Researcher: The target is the Splicing factor Cactin C-terminal domain-containing protein: MGELEKEEEMIKGESKKGMGENEEKFNEEVNLDKKYAWNNKYKPRKPKYFNRVHTGYEWNKYNQTHYDHDNPPPKTVQGYKFNIFYPDLIDKSKAPGFKIQKTDNPDVCILRFVAGPPYEDIAFKIVNREWEHSHKKGFKCTFERGIFHLWVNFKRMRYRR

The starting nanobody, numbered sequentially rather than by an antibody scheme, is: QVQLVESGGGLVQAGGSLRLSCAASGFTFYILLRAWFRRAPGKEREFVAAILLLDGETFYTDSVKGRFTISRDHAKNTVSLQMNSLRPEDTAVYYCAARTMWMPSTKPEEYEYWGQGTRVTVSA

In silico complex, binder last:
């Protein structure tokens, strides 16, 4: 089975899970110019992915006072589900990792995934807000059957009253 | 800019306990892993323990499993190392380290930020 066929099957499998309410595909990928130390041994290639972003209205006490269904508050990004496909990762003994990098815009950061050969790093431009850490609040970070899952929800904004 | 400051080192008798703390200052949202290393006289730094900051998963070198516990306090932006049943071979300078990568490592060169170290001496 070829590399493209495996990845296409992974994309099909992930897409069959459907799209939740207020979810859409997320593909705000950033170009990376890095060369890899292992270029001579393995031809680098970009992993495929099927990512989702979810948005919605925050109906906190303030917004309940100032808005209603006919005049809703602005939508905000509430979180992301990253699913990055690494079916041919050479070293499967370690899960892929990631890092979060600053940008000149304080509202945006770069989420960069790092797995190792033969896969290039892949990065996305995301909203720069703190993440919920609890699995009960939707955090997931697992590597299963060649798919790296990083699912995050943002912490709710605190306000008084 | 991230700064790490260790505290809690000292002299303790074998069998005793000691708690090390590492406070982080600066913008630490991008720090995803904190770790402790130690360096005994005449030896290289060796990995002791690490904690992944988002979900709290912990990792330990074999010689300290069951005796040392790494923990985190998000509110104080601190990571602690509780050291119980101390042995003379635990004598070392203990270093706090931090990494912006969600991936534990036993290699000191893969850590971007380091504290100055705190000395732990375990007497027989």
């Amino acid at each position: 089975m070829g590399e493209l066929e495996k990845e296409e099957e992974m994309i099909k499998g992930e897409s069959k899970k459907g799209m939740g309410e207020n979810e859409e595909k997320f593909n705000e990928e950033v170009n990376l110019d890095k060369k890899y130390a292992w270029n001579n041994k393995y031809k680098p290639r970009k992993p495929k992915y099927f990512n989702r972003v979810h948005t919605g209205y925050e109906w906190n006490k303030y917004n309940q006072t100032h808005y209603d269904h006919d005049n809703p508050p602005p939508k905000t990004v509430q979180g992301y589900k990253f699913n990055i496909f690494y079916p041919d990762l050479i070293d499967k003994s370690k899960a892929p990792g990631f890092k979060i990098q600053k940008t000149d815009n304080p509202d945006v950061c770069i989420l960069r995934f790092v797995a190792g050969p033969p896969y290039e790093d892949i990065a996305f431009k995301i909203v720069n807000r703190e993440w919920e850490h609890s699995h009960k609040k939707g955090f997931k970070c697992t590597f299963e059957r060649g798919i790296f899952h990083l699912w995050v929800n943002f912490k709710r904004m605190r306000y008084r009253r | 800019q991230v700064q790490l400051v260790e505290s809690g080192g000292g002299l303790v008798q074998a069998g005793g306990s000691l708690r090390l703390s590492c406070a982080a200052s600066g913008f630490t949202f991008y720090i995803l892993l904190r770790a402790w290393f130690r360096r005994a006289p005449g030896k290289e730094r060796e990995f002791v323990a690490a904690i992944l900051l988002l979900d709290g998963e912990t990792f330990y070198t074999d010689s300290v499993k069951g005796r040392f516990t790494i923990s985190r306090d998000h509110a104080k932006n601190t990571v602690s190392l509780q050291m119980n049943s101390l042995r003379p071979e635990d004598t070392a300078v203990y270093y706090c380290a931090a990494r912006t990568m969600w991936m534990p490592s036993t290699k000191p060169e893969e850590y971007e930020y380091w504290g100055q170290g705190t000395r732990v001496t375990v007497s027989a």

Modeller: All structures and binding outcomes here are computational predictions, and none has been measured.

Researcher: I need a binder at least as good as this parent. Does L53H with D55W clear that bar?

Modeller: No, it is predicted to fall far short. In the parent's CDR2, Leu53 has no steady target contact, while Asp55 rests against target Phe139. The edited design has no reliable pose, so the cause is unclear, though tryptophan may be too bulky there.

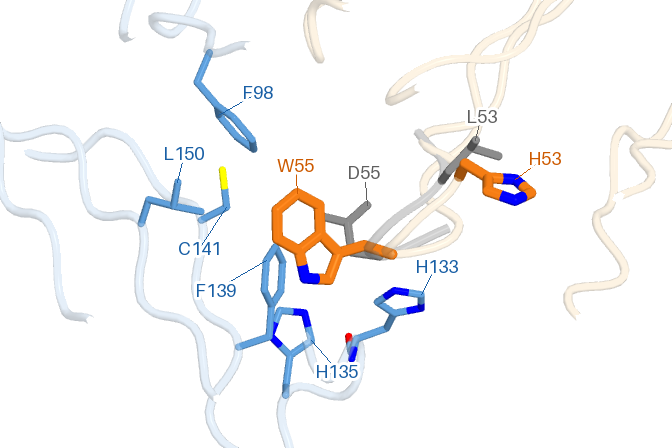
L53H and D55W overlaid on the parent's pose near target His133 and Phe139, with old side chains gray, new ones orange and target residues blue. Dashes in these pictures mark polar contacts in a single prediction; the text goes by what most predictions agree on, which may be fewer bonds.

Researcher: How would W102E, in CDR3, change engagement with the target?

Modeller: It greatly weakens predicted engagement. Binder Trp102 makes a backbone-to-backbone hydrogen bond with target Phe98 and lies against Phe98, Phe139 and Cys141. With glutamate, no convincing pose emerges. A charged carboxylate is probably a poor substitute for a ring on that hydrophobic patch.

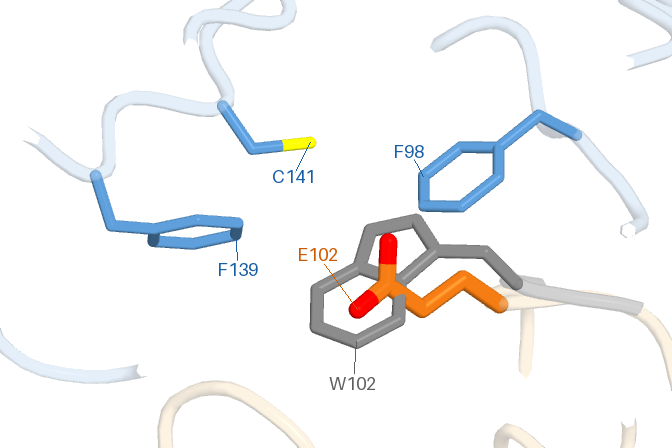
W102E overlaid on the parent's pose, beside target Phe98, Phe139 and Cys141.

Researcher: Would I regret ordering F29R with W102F?

Modeller: Probably; predicted binding gets much worse. Phe29 in CDR1 touches target Ile100 and Glu130, and binder Trp102 covers the patch around target Phe98. Changing both contacts together may be too disruptive, but the new pose is uncertain and neither edit can be blamed alone.

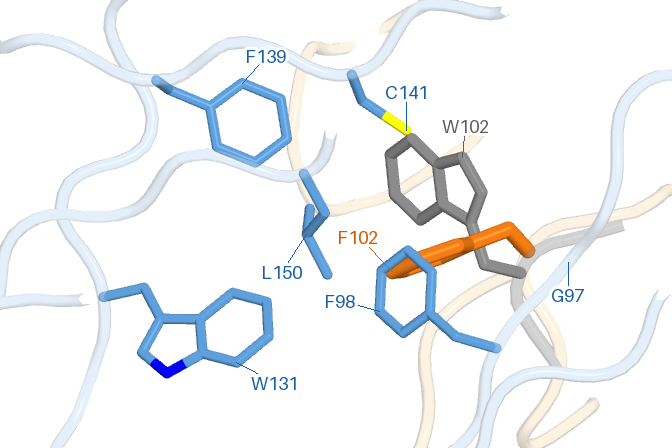
W102F overlaid on the parent's pose, near target Phe98, Phe139 and Cys141.

Researcher: Is F29Q with L32I expected to keep, gain or lose binding?

Modeller: It is likely to lose binding. These CDR1 edits replace the ring beside target Ile100 and the leucine against target Phe98. Isoleucine branches closer to the backbone and might fit differently, but there is no dependable pose to confirm that.

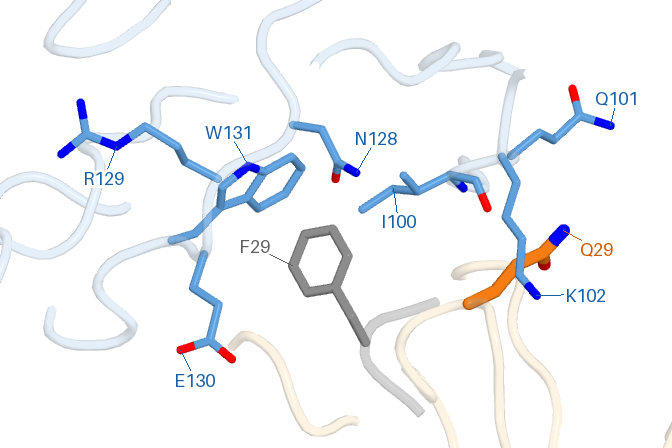
F29Q overlaid on the parent's pose, near target Ile100, Asn128 and Glu130.

Researcher: Does L54Y with T100E at least match the parent?

Modeller: No, its predicted binding falls short. Leu54 in CDR2 nestles among target Trp131, His133 and Phe139, whereas Thr100 in CDR3 only grazes the target. The design cannot be placed confidently. Burying tyrosine's hydroxyl could be costly, though the glutamate may also contribute.

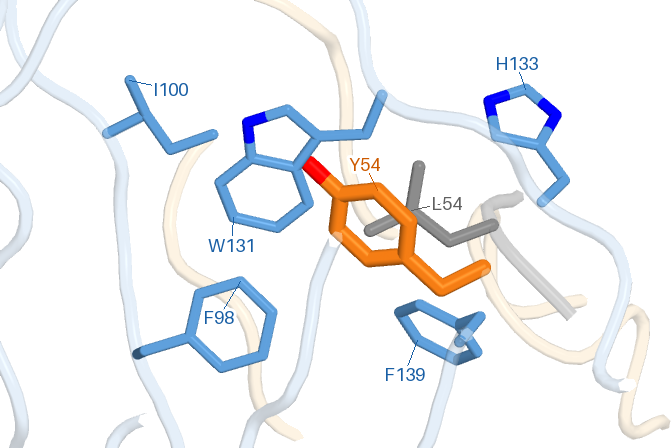
L54Y overlaid on the parent's pose, among target Trp131, His133 and Phe139.

Researcher: What do L54V and M103N together do to engagement?

Modeller: They weaken it sharply in the prediction, leaving no trustworthy pose. Valine may be too short to reach the target rings that binder Leu54 touches. Met103 in CDR3 only brushes target Ala95, Pro96, Gly97 and Val114, but its replacement could matter too.

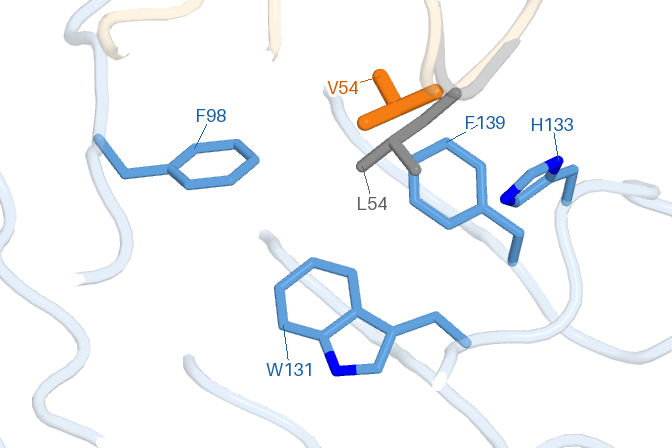
L54V overlaid on the parent's pose, facing target Trp131, His133 and Phe139.

Researcher: Is L54F an edit I'd regret ordering?

Modeller: Not really; predicted binding is about unchanged. Phenylalanine meets target Trp131, His133 and Phe139 as leucine does, suggesting that the site accepts either sizeable nonpolar side chain. Elsewhere, binder Phe27 loses touch with target Lys102. The parent keeps Leu54.

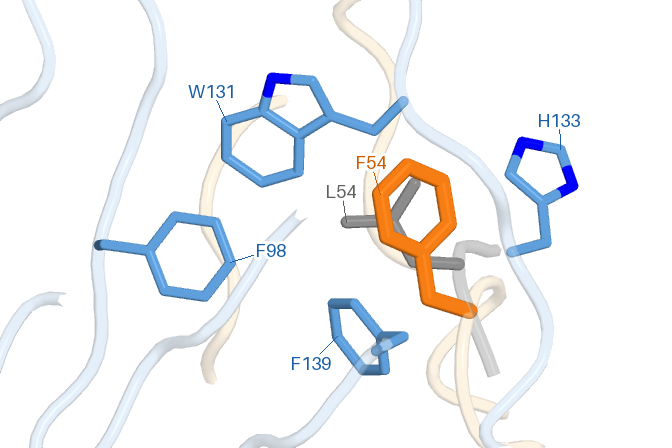
L54F among target Phe98, Trp131, His133 and Phe139.

Researcher: Should W102Y with M103R keep, gain or lose binding?

Modeller: It is likely to gain binding, and becomes the parent. Binder Tyr102 keeps the backbone bond to target Phe98 and contact with Phe98 and Cys141, but gives up Phe139. Where methionine hardly engages, binder Arg103 lies against target Gly97 and hydrogen-bonds to the Val114 backbone. Binder Met101 also reaches target Gly97. Arginine's long reach and hydrogen-bond donors plausibly suit exposed backbone carbonyls, although the gain belongs to the pair.

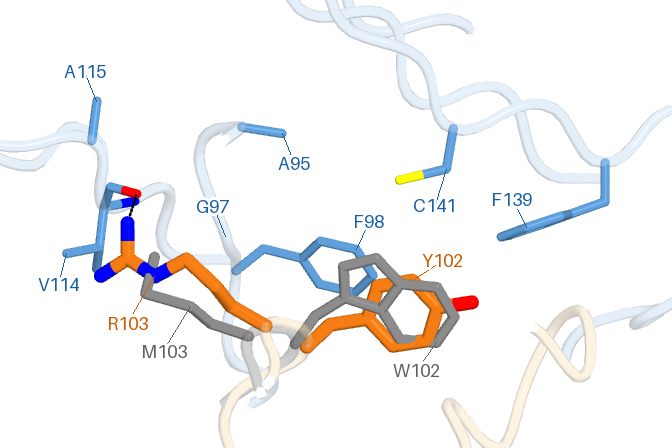
W102Y and M103R beside target Gly97, Phe98, Val114 and Cys141.

Researcher: Does M101E hold up against this new parent?

Modeller: No, it is predicted to bind less well. Met101 in CDR3 spans target Gly97, Phe98, Lys99 and Val114, while glutamate retains only Lys99. Binder Tyr30 picks up target Gln101, but neither that nor placing an acid beside lysine seems to repay the lost nonpolar packing.

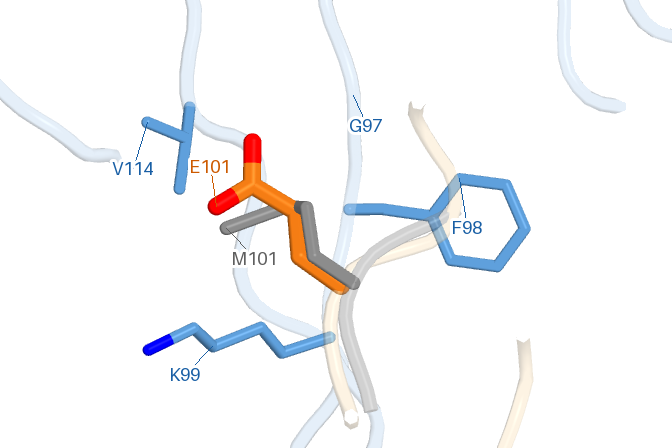
M101E beside target Gly97, Phe98, Lys99 and Val114.

Researcher: How would Y30L with L32F, both in CDR1, affect engagement?

Modeller: Modelled engagement weakens. Binder Leu30 still touches target Ile100 and Lys102 but lacks tyrosine's hydrogen bond to Asn128. Binder Phe32 meets target Phe98 and Ile100, as Leu32 does in this parent. New contacts link binder Phe29 to target Lys102 and binder Arg103 to the target's Ala95 backbone. The missing hydroxyl or the added bulk at position 32 could explain the loss.

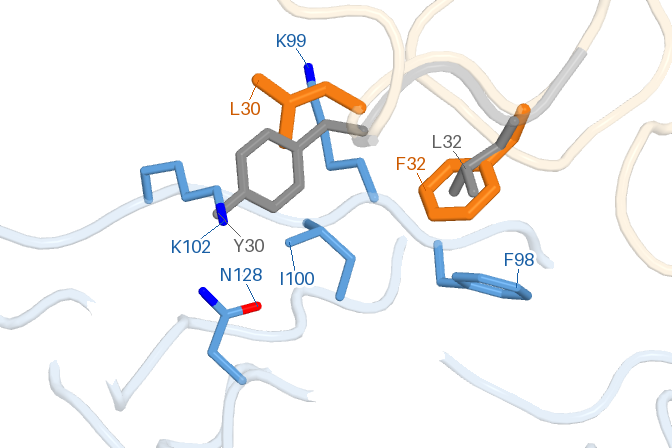
Y30L and L32F near target Phe98, Ile100, Lys102 and Asn128.

Researcher: Would I regret ordering F29R alone on this parent?

Modeller: No, it improves predicted binding and is carried forward. In this parent, Phe29 leans on target Arg129 and Glu130; arginine instead hydrogen-bonds to target Asn128, which may suit this polar loop. The same edit fares badly alongside W102F in the starting design, so its surroundings seem to matter.

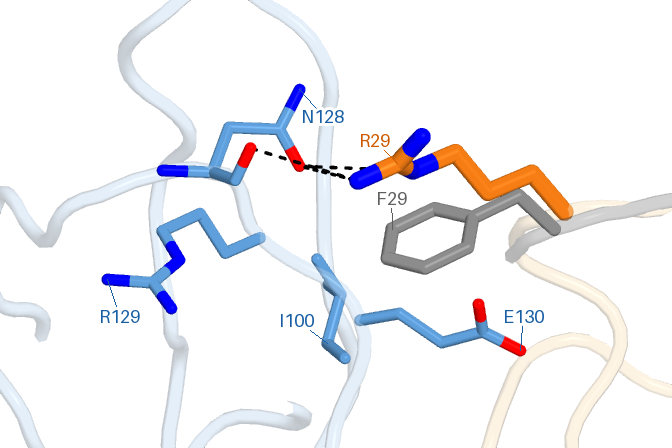
F29R beside target Asn128, Arg129 and Glu130.

Researcher: Is D55G with E57R expected to keep, gain or lose binding?

Modeller: It is expected to gain, and both CDR2 edits join the parent. Binder Asp55 touches target Phe139, whereas Gly55 forms a backbone-to-backbone hydrogen bond with target His133. Binder framework residue His74 also gains a hydrogen bond to that histidine, and binder Arg103 meets target Pro96. Glycine's flexibility may let the loop settle closer. Position 57 has no steady contact before or after, but its charge reversal could still contribute.

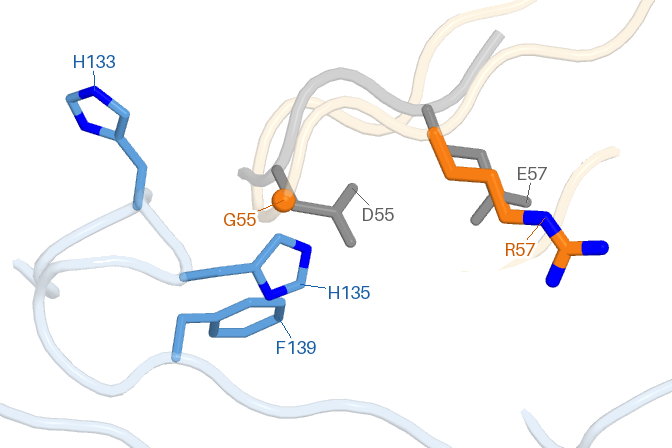
D55G and E57R with target His133, His135 and Phe139.

Researcher: Is T100D at least as good as that parent?

Modeller: Yes, it roughly matches it in the prediction. Like threonine, aspartate only skims target Phe98, Lys99 and Ile100, and it forms no salt bridge with the lysine. The parent keeps Thr100.

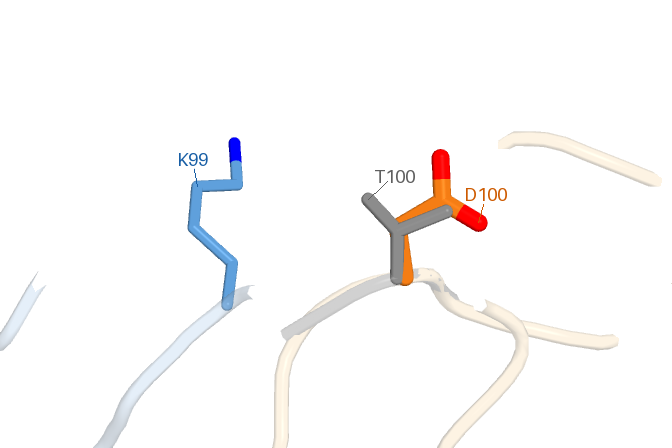
T100D near target Lys99.

Researcher: How does M101L with Y102F change engagement?

Modeller: Predicted engagement stays about the same. Binder Leu101 keeps target Gly97, Phe98 and Val114 but drops Lys99. Binder Phe102 retains tyrosine's contacts and adds target Phe139, while binder Arg103 slips off target Pro96. The hydrophobic packing seems largely preserved, and the parent stands.

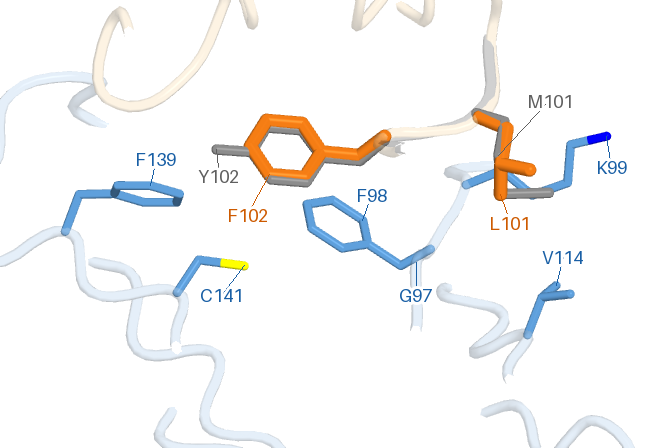
M101L and Y102F beside target Phe98, Lys99, Val114 and Phe139.

Researcher: Would I regret ordering Y102F by itself?

Modeller: Not really; expected binding is much the same. Both rings touch target Phe98 and Cys141 with the backbone bond intact, and phenylalanine also reaches Phe139. The hydroxyl appears dispensable here, though the parent keeps Tyr102.

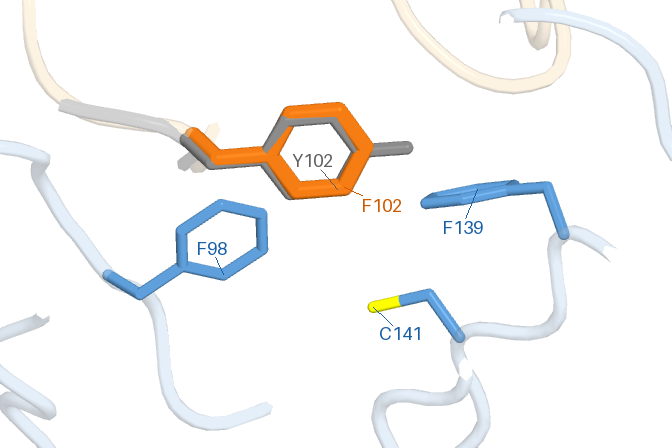
Y102F against target Phe98, Phe139 and Cys141.

Researcher: Should T100R keep, gain or lose binding?

Modeller: It is likely to keep it. Arginine, like threonine, makes only glancing contact with target Phe98, Lys99 and Ile100. Either charge is tolerated on this parent, probably because the position is peripheral. Binder Thr100 stays.

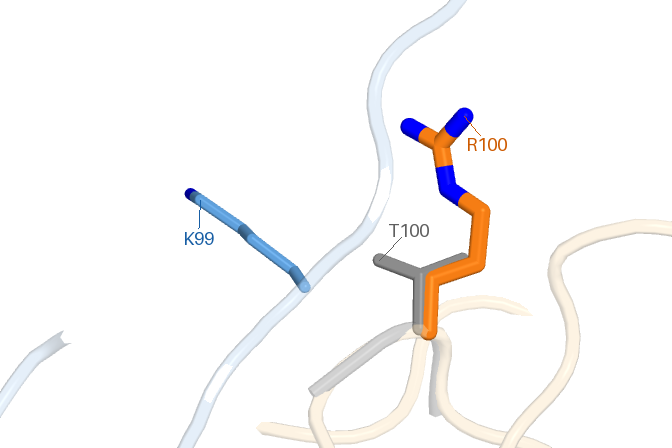
T100R near target Lys99.

Researcher: Does G55K with R103E clear the parent's bar?

Modeller: No, predicted binding falls far below it, with no credible pose. The parent's Gly55 bonds to the backbone of target His133, and its Arg103 touches target Pro96 and bonds to the backbones of Ala95, Val114 and Ala115. Glutamate's side chain cannot donate those bonds, and lysine may restrict the CDR2 backbone. Either edit, or both, could be responsible.

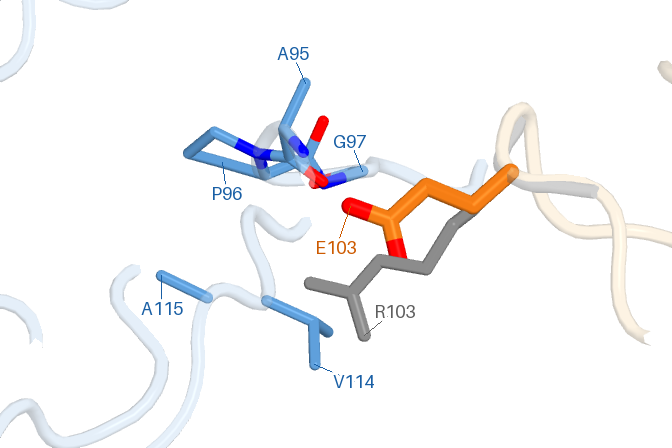
R103E overlaid on the parent's pose, near target Ala95, Pro96, Val114 and Ala115.

Researcher: How would the reversal R29F change engagement?

Modeller: It leaves modelled engagement about level, so the parent keeps Arg29. That arginine hydrogen-bonds to target Asn128, including its backbone, and touches Arg129. Phenylalanine instead lies against target Ile100, Arg129 and Glu130, while binder Tyr30 loses its bond to target Asn128. Packing may offset the lost bonds, but the contacts don't explain why F29R helps earlier and its reversal is neutral here.

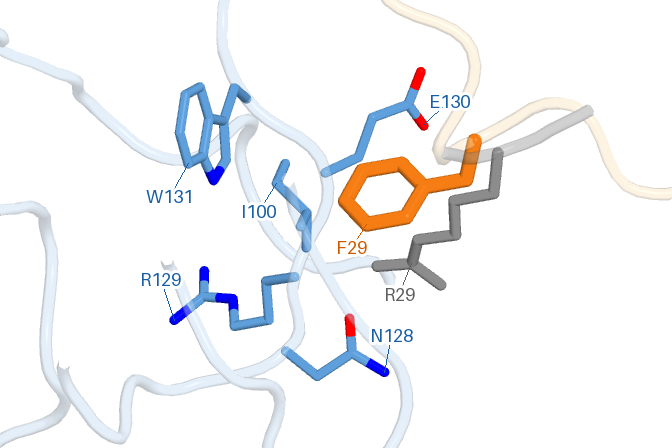
R29F beside target Ile100, Asn128, Arg129 and Glu130.

Researcher: Which design is best overall?

Modeller: The one carrying F29R, D55G, E57R, W102Y and M103R. It is predicted to bind far better than the start, with a confidently modelled interface. Its sequence is: QVQLVESGGGLVQAGGSLRLSCAASGFTRYILLRAWFRRAPGKEREFVAAILLLGGRTFYTDSVKGRFTISRDHAKNTVSLQMNSLRPEDTAVYYCAARTMYRPSTKPEEYEYWGQGTRVTVSA

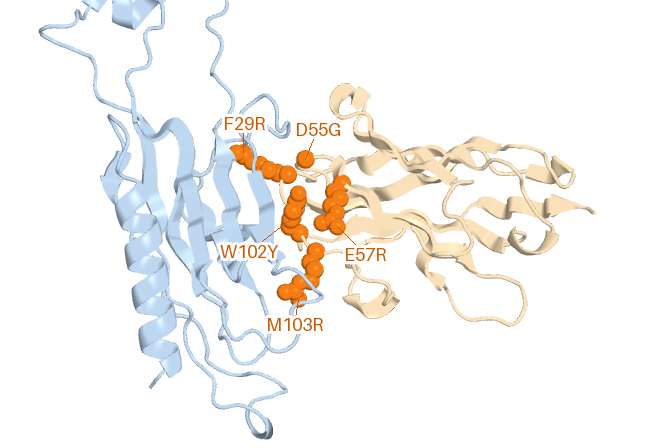
The final complex, with the target pale blue, the binder pale orange and side chains that differ from the start as orange spheres.

Researcher: What does this target want from a binder?

Modeller: The predictions favor nonpolar cover around target Phe98, bordered by hydrogen bonds. On the binder, that means an aromatic residue at 102, with its backbone bonded to target Phe98, along with methionine or leucine at 101, leucine or phenylalanine at 54, and Leu32. At the edges, they favor binder Arg103 bonding to the target backbone, binder Gly55 and His74 meeting target His133, and binder Tyr30 reaching target Asn128. The support for positions 30, 32, 55 and 103 comes from paired edits, and for 74 from contacts alone. In the best design, position 29 accepts arginine or phenylalanine, and 100 tolerates either charge.

The predictions disfavor glutamate at binder positions 101 and 102. Less certainly, because these edits come in pairs, they also argue against glutamate or asparagine at 103, valine or tyrosine at 54, bulky side chains at 55, and giving up the tyrosine at 30.